# Designing a minibinder for an aryl carrier domain

The target is an aryl carrier domain-containing protein from Mycobacteriales, or possibly one domain of it. Its site is largely helical and mixes hydrophobic side chains with charged ones.

Target sequence: MTASQPDSLTVERIRADIAAALDCSVGDLTRQVVLLDCGLDSMRLVMLVEDWRAAGFDVDFFRLSELSTLGEWEDELASLQG

Starting binder, 67 residues: SRYVLEVEGNIVFYEEVGDLERIVRENKRVPGVVILNLEAFLSLSEERQERILRSVAEQMIEKAERQ

Computed backbone of the complex, before any changes:
């Protein structure tokens, strides 16, 4: 029985969601990528955060908006799941 | 201590009163200020618009309570 795991915000899910928002390949994403330079504007940020909050994760878009790289995002989001 | 304003075609969310018109005009990054393009926001469904506004309001309240 295979079910999605919507209650887990893994690195794999974070990157898949961001790649979809940017319309790019997951393979283009590394920890050093500066998300704003890849087109992750405030509107895309808000939509991502709202989707993650609707899925039950206590994500703070004010906090994320202060971060630059995917690695920083991944570390911040991991701290929320601890 | 939380506000929502429309400034020069943008929806601006902020925690404290400041010179928000200048910040938006000068395209400054200021902690606690999030700027959304109004045209893009209005292109979303009303349901999506309401969810975003509610989510932002909730996050602003949560942030204020942590301080």
């Amino acid at each position: 029985m295979t079910a999605s795991q919507p209650d887990s915000l893994t690195v794999e899910r974070i990157r898949a969601d961001i790649a979809a928002a940017l319309d790019c390949s997951v393979g283009d994403l590394t920890r050093q990528v500066v998300l704003l330079d890849c087109g992750l504007d405030s509107m895309r940020l808000v939509m991502l955060v709202e989707d993650w909050r609707a899925a039950g994760f206590d994500v703070d878009f004010f906090r994320l908006s202060e971060l630059s790289t995917l690695g920083e995002w991944e570390d911040e989001l991991a701290s929320l799941q601890g | 201590s939380r506000y929502v304003l429309e400034v020069e075609g943008n929806i601006v969310f902020y925690e404290e009163v400041g010179d928000l018109e200048r910040i938006v005009r000068e395209n400054k990054r200021v902690p606690g200020v999030v700027i959304l393009n109004l045209e893009a926001f209005l292109s979303l469904s009303e349901e999506r618009q309401e969810r975003i506004l509610r989510s932002v309001a909730e996050q602003m309240i949560e942030k204020a309570e942590r301080q």

Every structure and outcome here is computed rather than measured.

At the start, the binder's third strand and neighbouring helices cover target M43, V46, M47, F61 and F62, while its third helix forms salt bridges with target E50, D51 and R53. Each variant is compared with the parent, the best design so far, and its mutations carry forward only if it becomes the new parent. Residues belong to the binder unless marked as the target's.

## The helices and their connecting loop

Is the E62Q variant a weaker or stronger partner for the target? Apparently neither: predicted binding is about the same, and the parent stays. In the third helix, E62 pairs with target R53 but also lies near the like-charged target D58. Neutral glutamine has no steady contact, so losing an attraction and a repulsion together may even out.

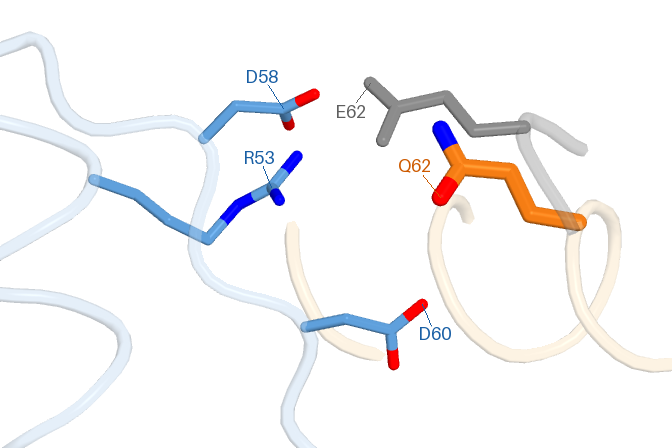
E62Q near target R53, D58 and D60, with the old side chain gray, the new one orange and target residues blue. The close-ups each come from a single predicted structure, whose polar contacts are dashed; the text goes by what most predictions agree on, which may be fewer bonds.

Is L44P a favourable change for binding? No, it is predicted to be unfavourable. The loop leucine rests against target M43 and M47, and with proline the binder cannot be placed reliably. Proline's shorter reach and constrained backbone may both suit these methionines poorly.

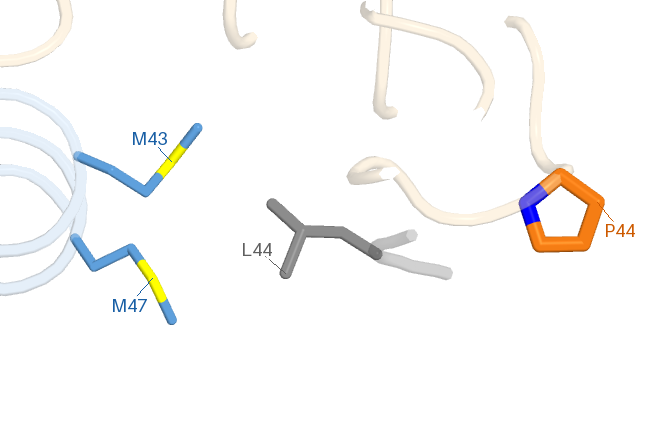
L44P laid onto the parent's pose, beside target M43 and M47.

Should we expect A40E, S43K and M60F together to boost binding? Yes, a large boost is predicted, and this variant becomes the parent. In the second helix, A40 only grazes target M43, whereas E40 lies against it and forms a salt bridge with target R44. Position 43 has no steady contact before or after. In the third helix, F60 replaces methionine against target F62, pairing two aromatic rings.

Elsewhere, loop residue R29 gains a hydrogen bond to the backbone of target L40 and contacts with target L45 and S65, while V56 and Q59 stop packing against target F61. No single mutation can take the credit from this comparison.

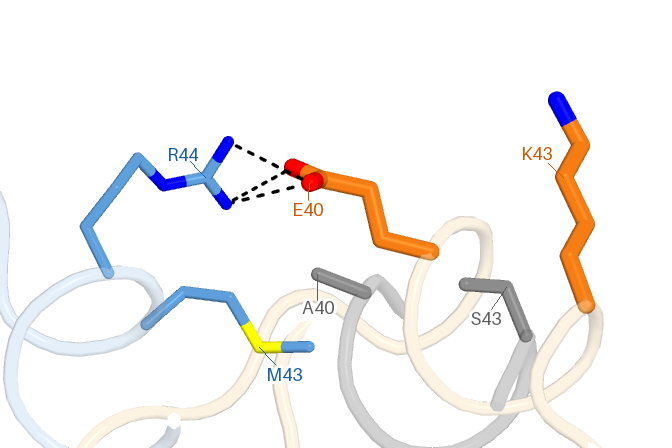
A40E and S43K, with target M43 and R44.

## The third strand and the loop before it

Would N37H impair recognition of the target? Yes, modelled recognition suffers. Strand residue N37 only brushes target M43, and histidine settles against it. Other contacts form too, but V34 loses target F62 and R29 loses target L45 and S65. The ring may shift the overall fit, though the contacts give no clear cause.

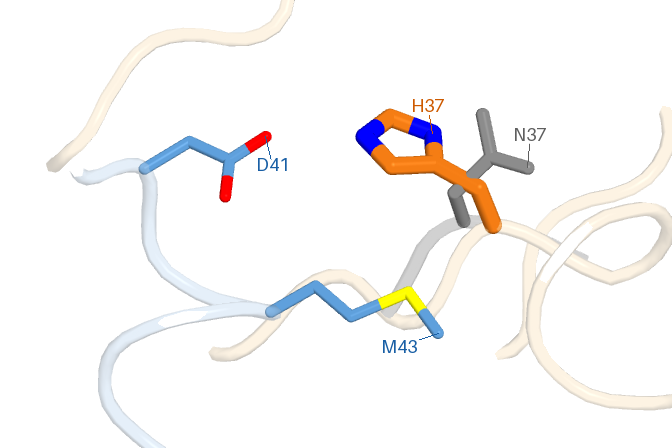
N37H beside target D41 and M43.

Does G32V make a weaker or stronger partner? Far weaker, the prediction says. The loop glycine skims target F62, while valine finds no steady contact. The third helix gains some packing, but R29 lets go of target L40, L45 and S65. Glycine probably permits a loop shape that branched valine resists.

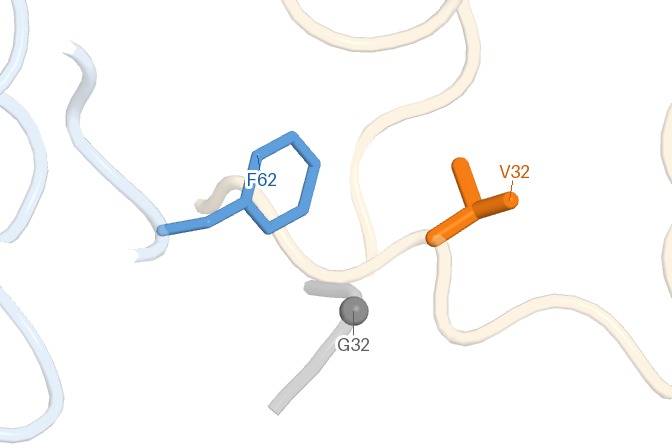
G32V near target F62.

Could P31E be a favourable change? No, it is computed to be unfavourable. Neither side chain holds a contact with the target, yet R29 again loses target L40, L45 and S65, while L44 gains target M43. In this parent, proline may help position the arginine.

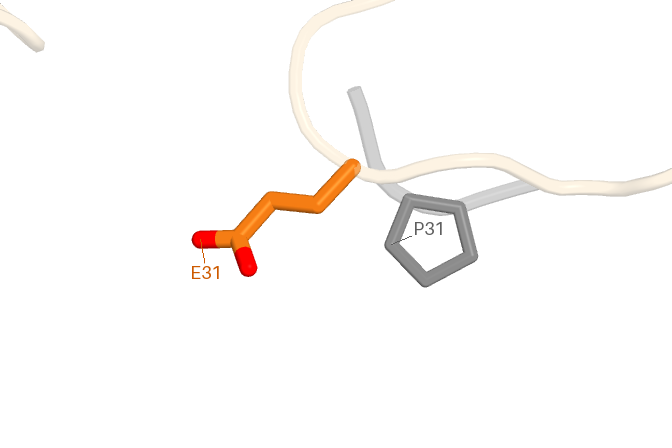
P31E, with no target residue close enough to be drawn.

Are I35E, N37I and F60T likely to boost binding? No, expect a steep decline. In the parent, I35 makes a backbone hydrogen bond to target S42, N37 grazes target M43 and F60 meets target F62. The variant has no dependable binding pose. A charge in the strand or the missing ring could be responsible, but their effects cannot be separated.

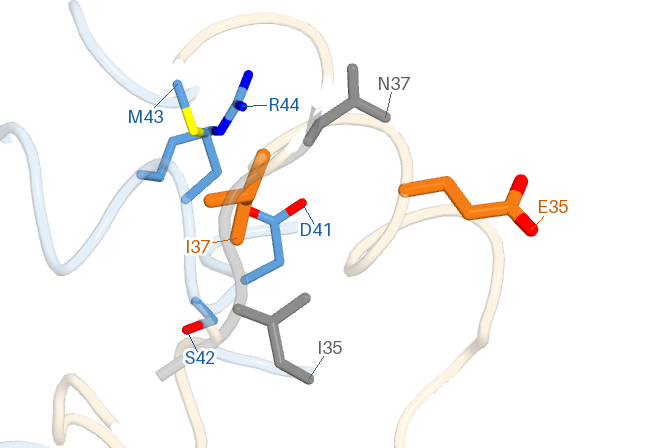
I35E and N37I laid onto the parent's pose, with target D41, S42, M43 and R44.

V30A with G32V would impair recognition: true? True, and severely so in the model. Position 30 has no steady contact either way, and position 32 gives up its light touch on target F62. The other contact changes match those of G32V alone, including the release of R29, so the glycine's replacement probably suffices to explain the result.

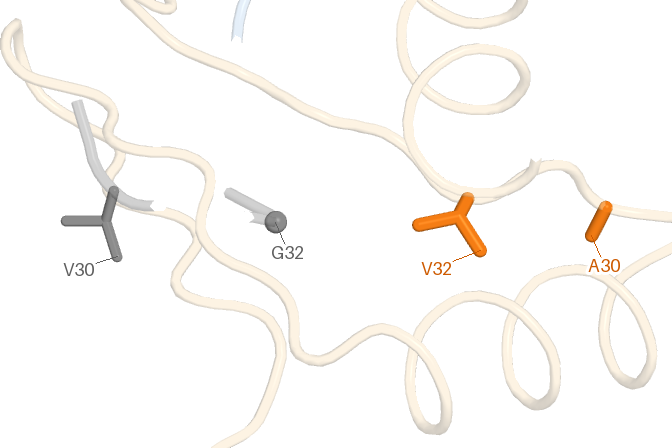
G32V and V30A, with the parent laid onto the new pose and no target residue near enough to draw.

Is the variant with V34N and E62Q a weaker or stronger partner? Much weaker, by prediction. The parent's V34 sits against target F61 and F62, and E62 pairs with target R53; the variant's placement is uncertain. Since E62Q was neutral earlier, suspicion falls on putting polar asparagine against two aromatic rings.

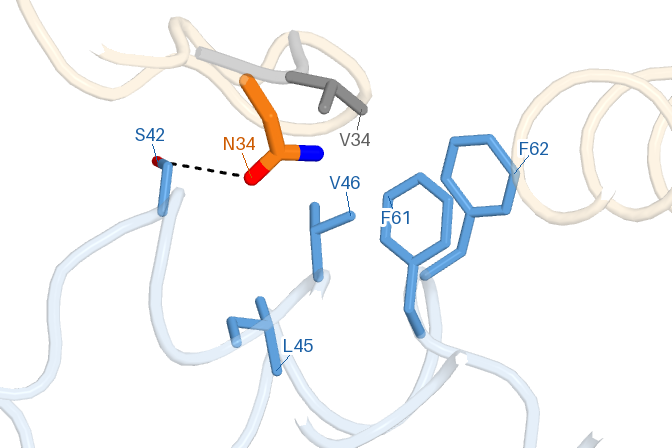
V34N among target S42, L45, V46, F61 and F62.

Would you call R29K, G32F and F60M a favourable combination? No, it is predicted to be very unfavourable. No reliable pose emerges to show what becomes of R29's contacts with target L40, L45 and S65, or those of G32 and F60 with target F62. Replacing the glycine is a plausible cause, as with G32V, though all three may contribute.

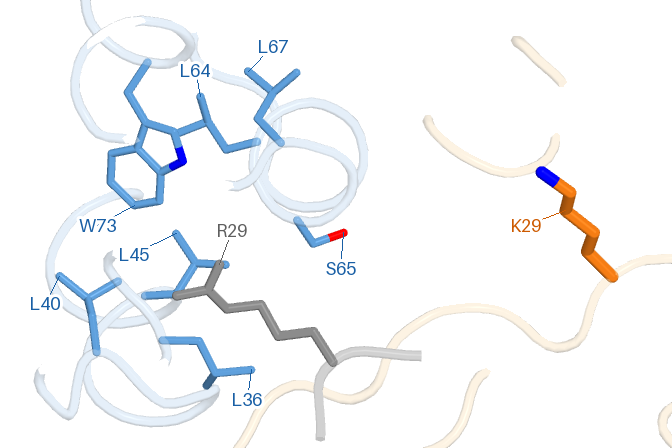
R29K laid onto the parent's pose, with target residues including L40, L45 and S65.

## Across the strand and helices

Should we expect a boost from I35V, E40A and F60L? No, a large decline is predicted. V35 lacks the backbone hydrogen bond to target S42, and A40 loses the bridge to target R44 and most contact with target M43. R29 also leaves target L45 and S65. L60 still meets target F62, although leucine may be a poor substitute for a ring.

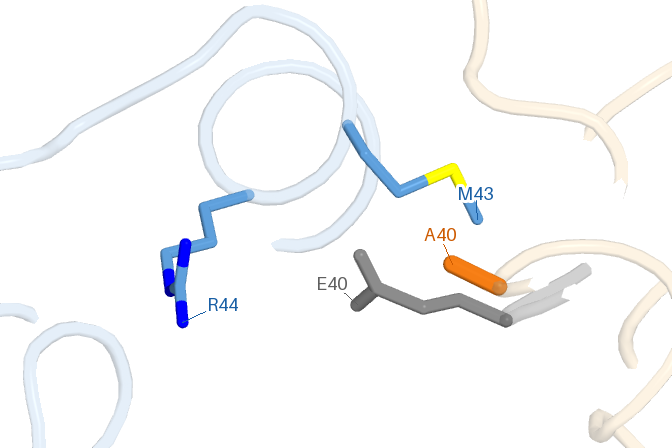
E40A beside target M43 and R44.

Is it true that I52T and R66I would impair recognition? Yes, computed recognition falls. In the third helix, T52 trades packing against target E50 for a hydrogen bond, and I66 gives up arginine's salt bridge to target D60. Among other shifts, L36 loses target V46. The new polar contact may not repay these losses.

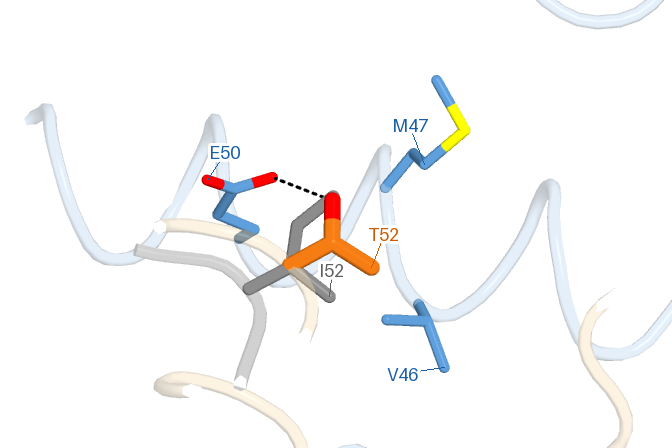
I52T with target V46, M47 and E50.

Does I52W give a weaker or stronger partner? A far weaker one is predicted. Where isoleucine rests on target E50, tryptophan spreads over target M43, V46 and M47 and hydrogen-bonds to the backbone of target M43. However, V34 loses target F62 and L36 loses target V46. The bulky ring seems to win its contacts at the strand's expense.

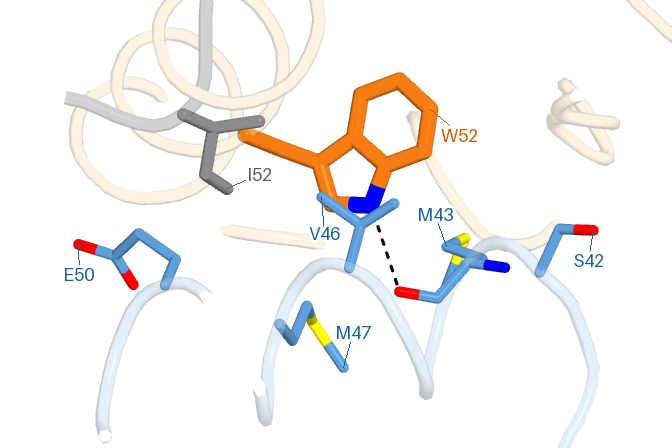
I52W among target S42, M43, V46, M47 and E50.

Are V33F, E58L and F60I favourable together? No, they are modelled as strongly unfavourable. Loop position 33 still only skims target F61 and F62, and I60 keeps contact with target F62. Uncharged L58 cannot retain glutamate's bridge to target R53, while R29 loses target L40 and S65, and S55 loses target E50. The lost polar bonds may matter, but no mutation is isolated.

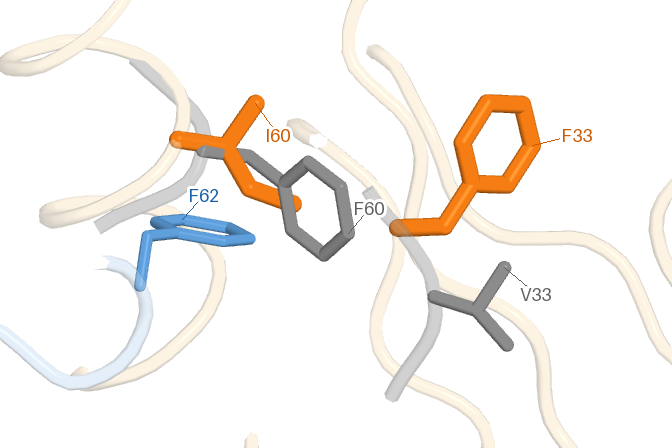
F60I and V33F near target F62.

Will I35V and E40A boost binding? No, expect a decline. The backbone bond from position 35 to target S42 and the bridge from position 40 to target R44 disappear again, leaving only light contacts. The drop is smaller than when F60L is included, which suggests that phenylalanine suits target F62 better than leucine does.

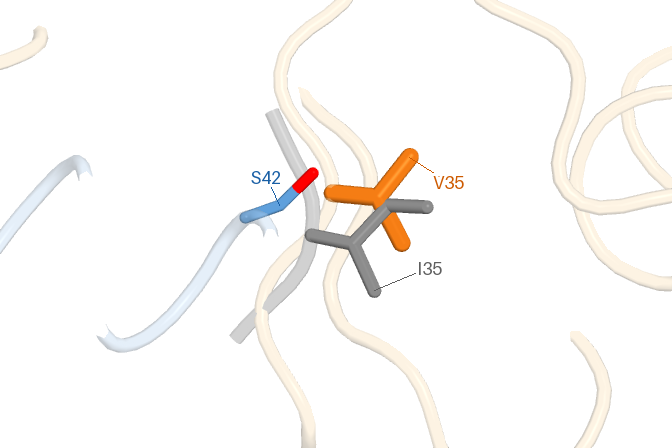
I35V beside target S42.

Would K63I impair recognition? Yes, according to the prediction. Both side chains lean on target F62 from the third helix, and the only contact lost is between R29 and target L45. That explains little, though flexible lysine may fit this spot better than branched isoleucine.

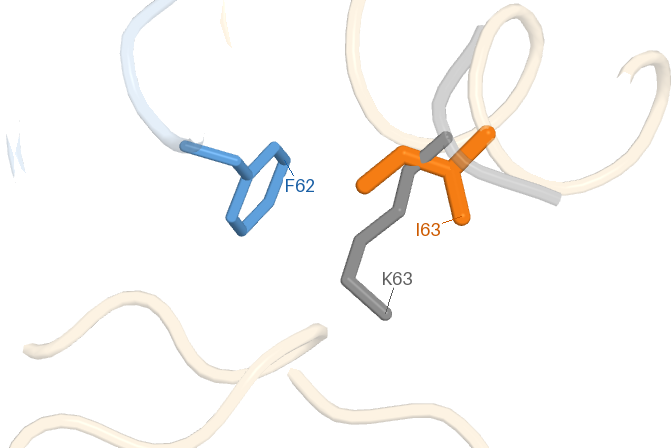
K63I beside target F62.

## Where the loop meets the strand

Is the V33A variant a weaker or stronger partner? Stronger, the model suggests, and it becomes the parent. Like valine, alanine only grazes target F61 and F62, and it also brushes target S42. V34 and I52 both gain target V46, so a smaller side chain may let its neighbours settle closer. R29 loses target L45 and S65 here too, so that loss alone need not signal a poorer design.

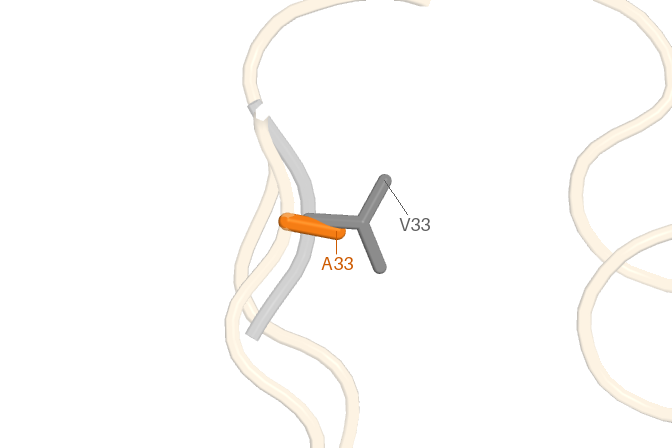
V33A, with no target residue close enough to be drawn.

Could R29M with P31E be favourable for binding? Yes, the pair is predicted to be favourable and is carried forward. In this parent, R29 lies against target L36, D41 and S42 and hydrogen-bonds to the backbone of target L40. Methionine gives up that bond, keeps the packing and adds target L40 and L45, so it plausibly suits this leucine-rich patch.

Position 31 still has no steady contact. P31E alone did worse in an earlier parent, which points toward R29M as the helpful mutation, although R29M is not tested alone.

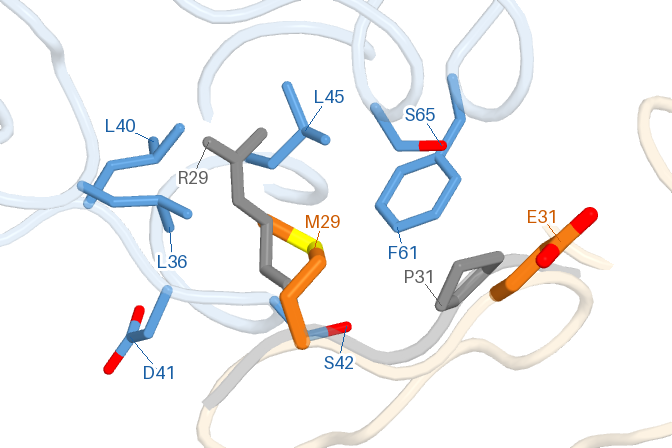
R29M and P31E, with target residues including L36, L40, D41, S42 and L45.

Should we expect V34I and I35E to boost binding? No, a large decline is predicted. I34 keeps valine's contacts with target F61 and F62. E35, however, hardly reaches target S42, losing isoleucine's packing there and its backbone hydrogen bonds to target S42 and M43. K28 also loses its backbone bond with target S42, and M29 leaves target L40 and S42. Glutamate may unseat both strand and loop, though V34I could share the blame.

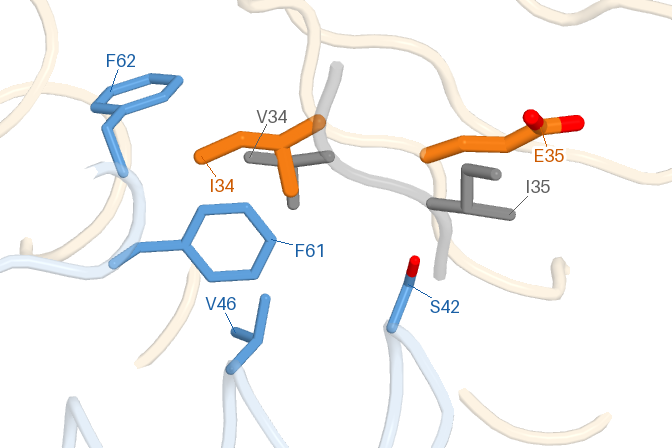
V34I and I35E with target S42, V46, F61 and F62.

## The whole interface

The best design overall carries R29M, P31E, V33A, A40E, S43K and M60F. It is predicted to bind far better than the starting binder, with a confidently modelled interface.

Final sequence: SRYVLEVEGNIVFYEEVGDLERIVRENKMVEGAVILNLEEFLKLSEERQERILRSVAEQFIEKAERQ

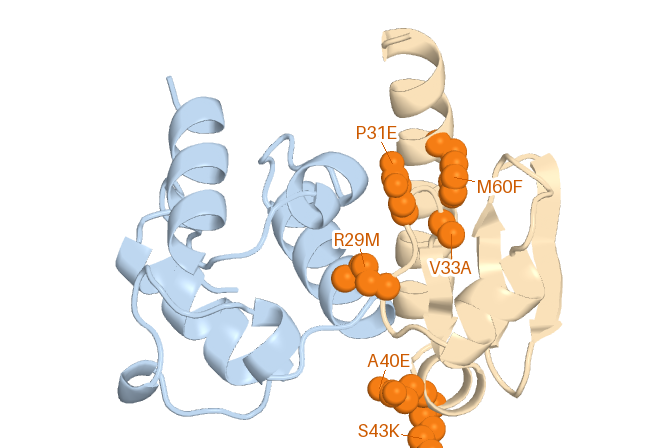
The final complex, with the target pale blue, the binder pale orange and side chains that differ from the start as orange spheres.

The predictions favour a hydrophobic centre with well-matched side chains. V34 meets target F61 and F62, aromatic F60 and long-chained K63 meet target F62, and binder L36 covers target M43 and V46. Alongside, they favour methionine at 29 against the target's leucines, and isoleucine at 35, where the backbone bonds to target S42 and M43. The loop fares best with small residues, glycine at 32 and alanine at 33.

Around this centre, the favoured design offers complementary charges: E40 for target R44, R48 and R51 for the acidic patch of target E50 and D51, E58 for target R53, and R66 for target D60. The charge at 62 appears dispensable.

The predictions argue against replacing G32, and against proline at 44, histidine at 37, tryptophan at 52 and isoleucine at 63. Evidence from combined mutations also discourages polar side chains at 34 or 35 and removing the ring at 60.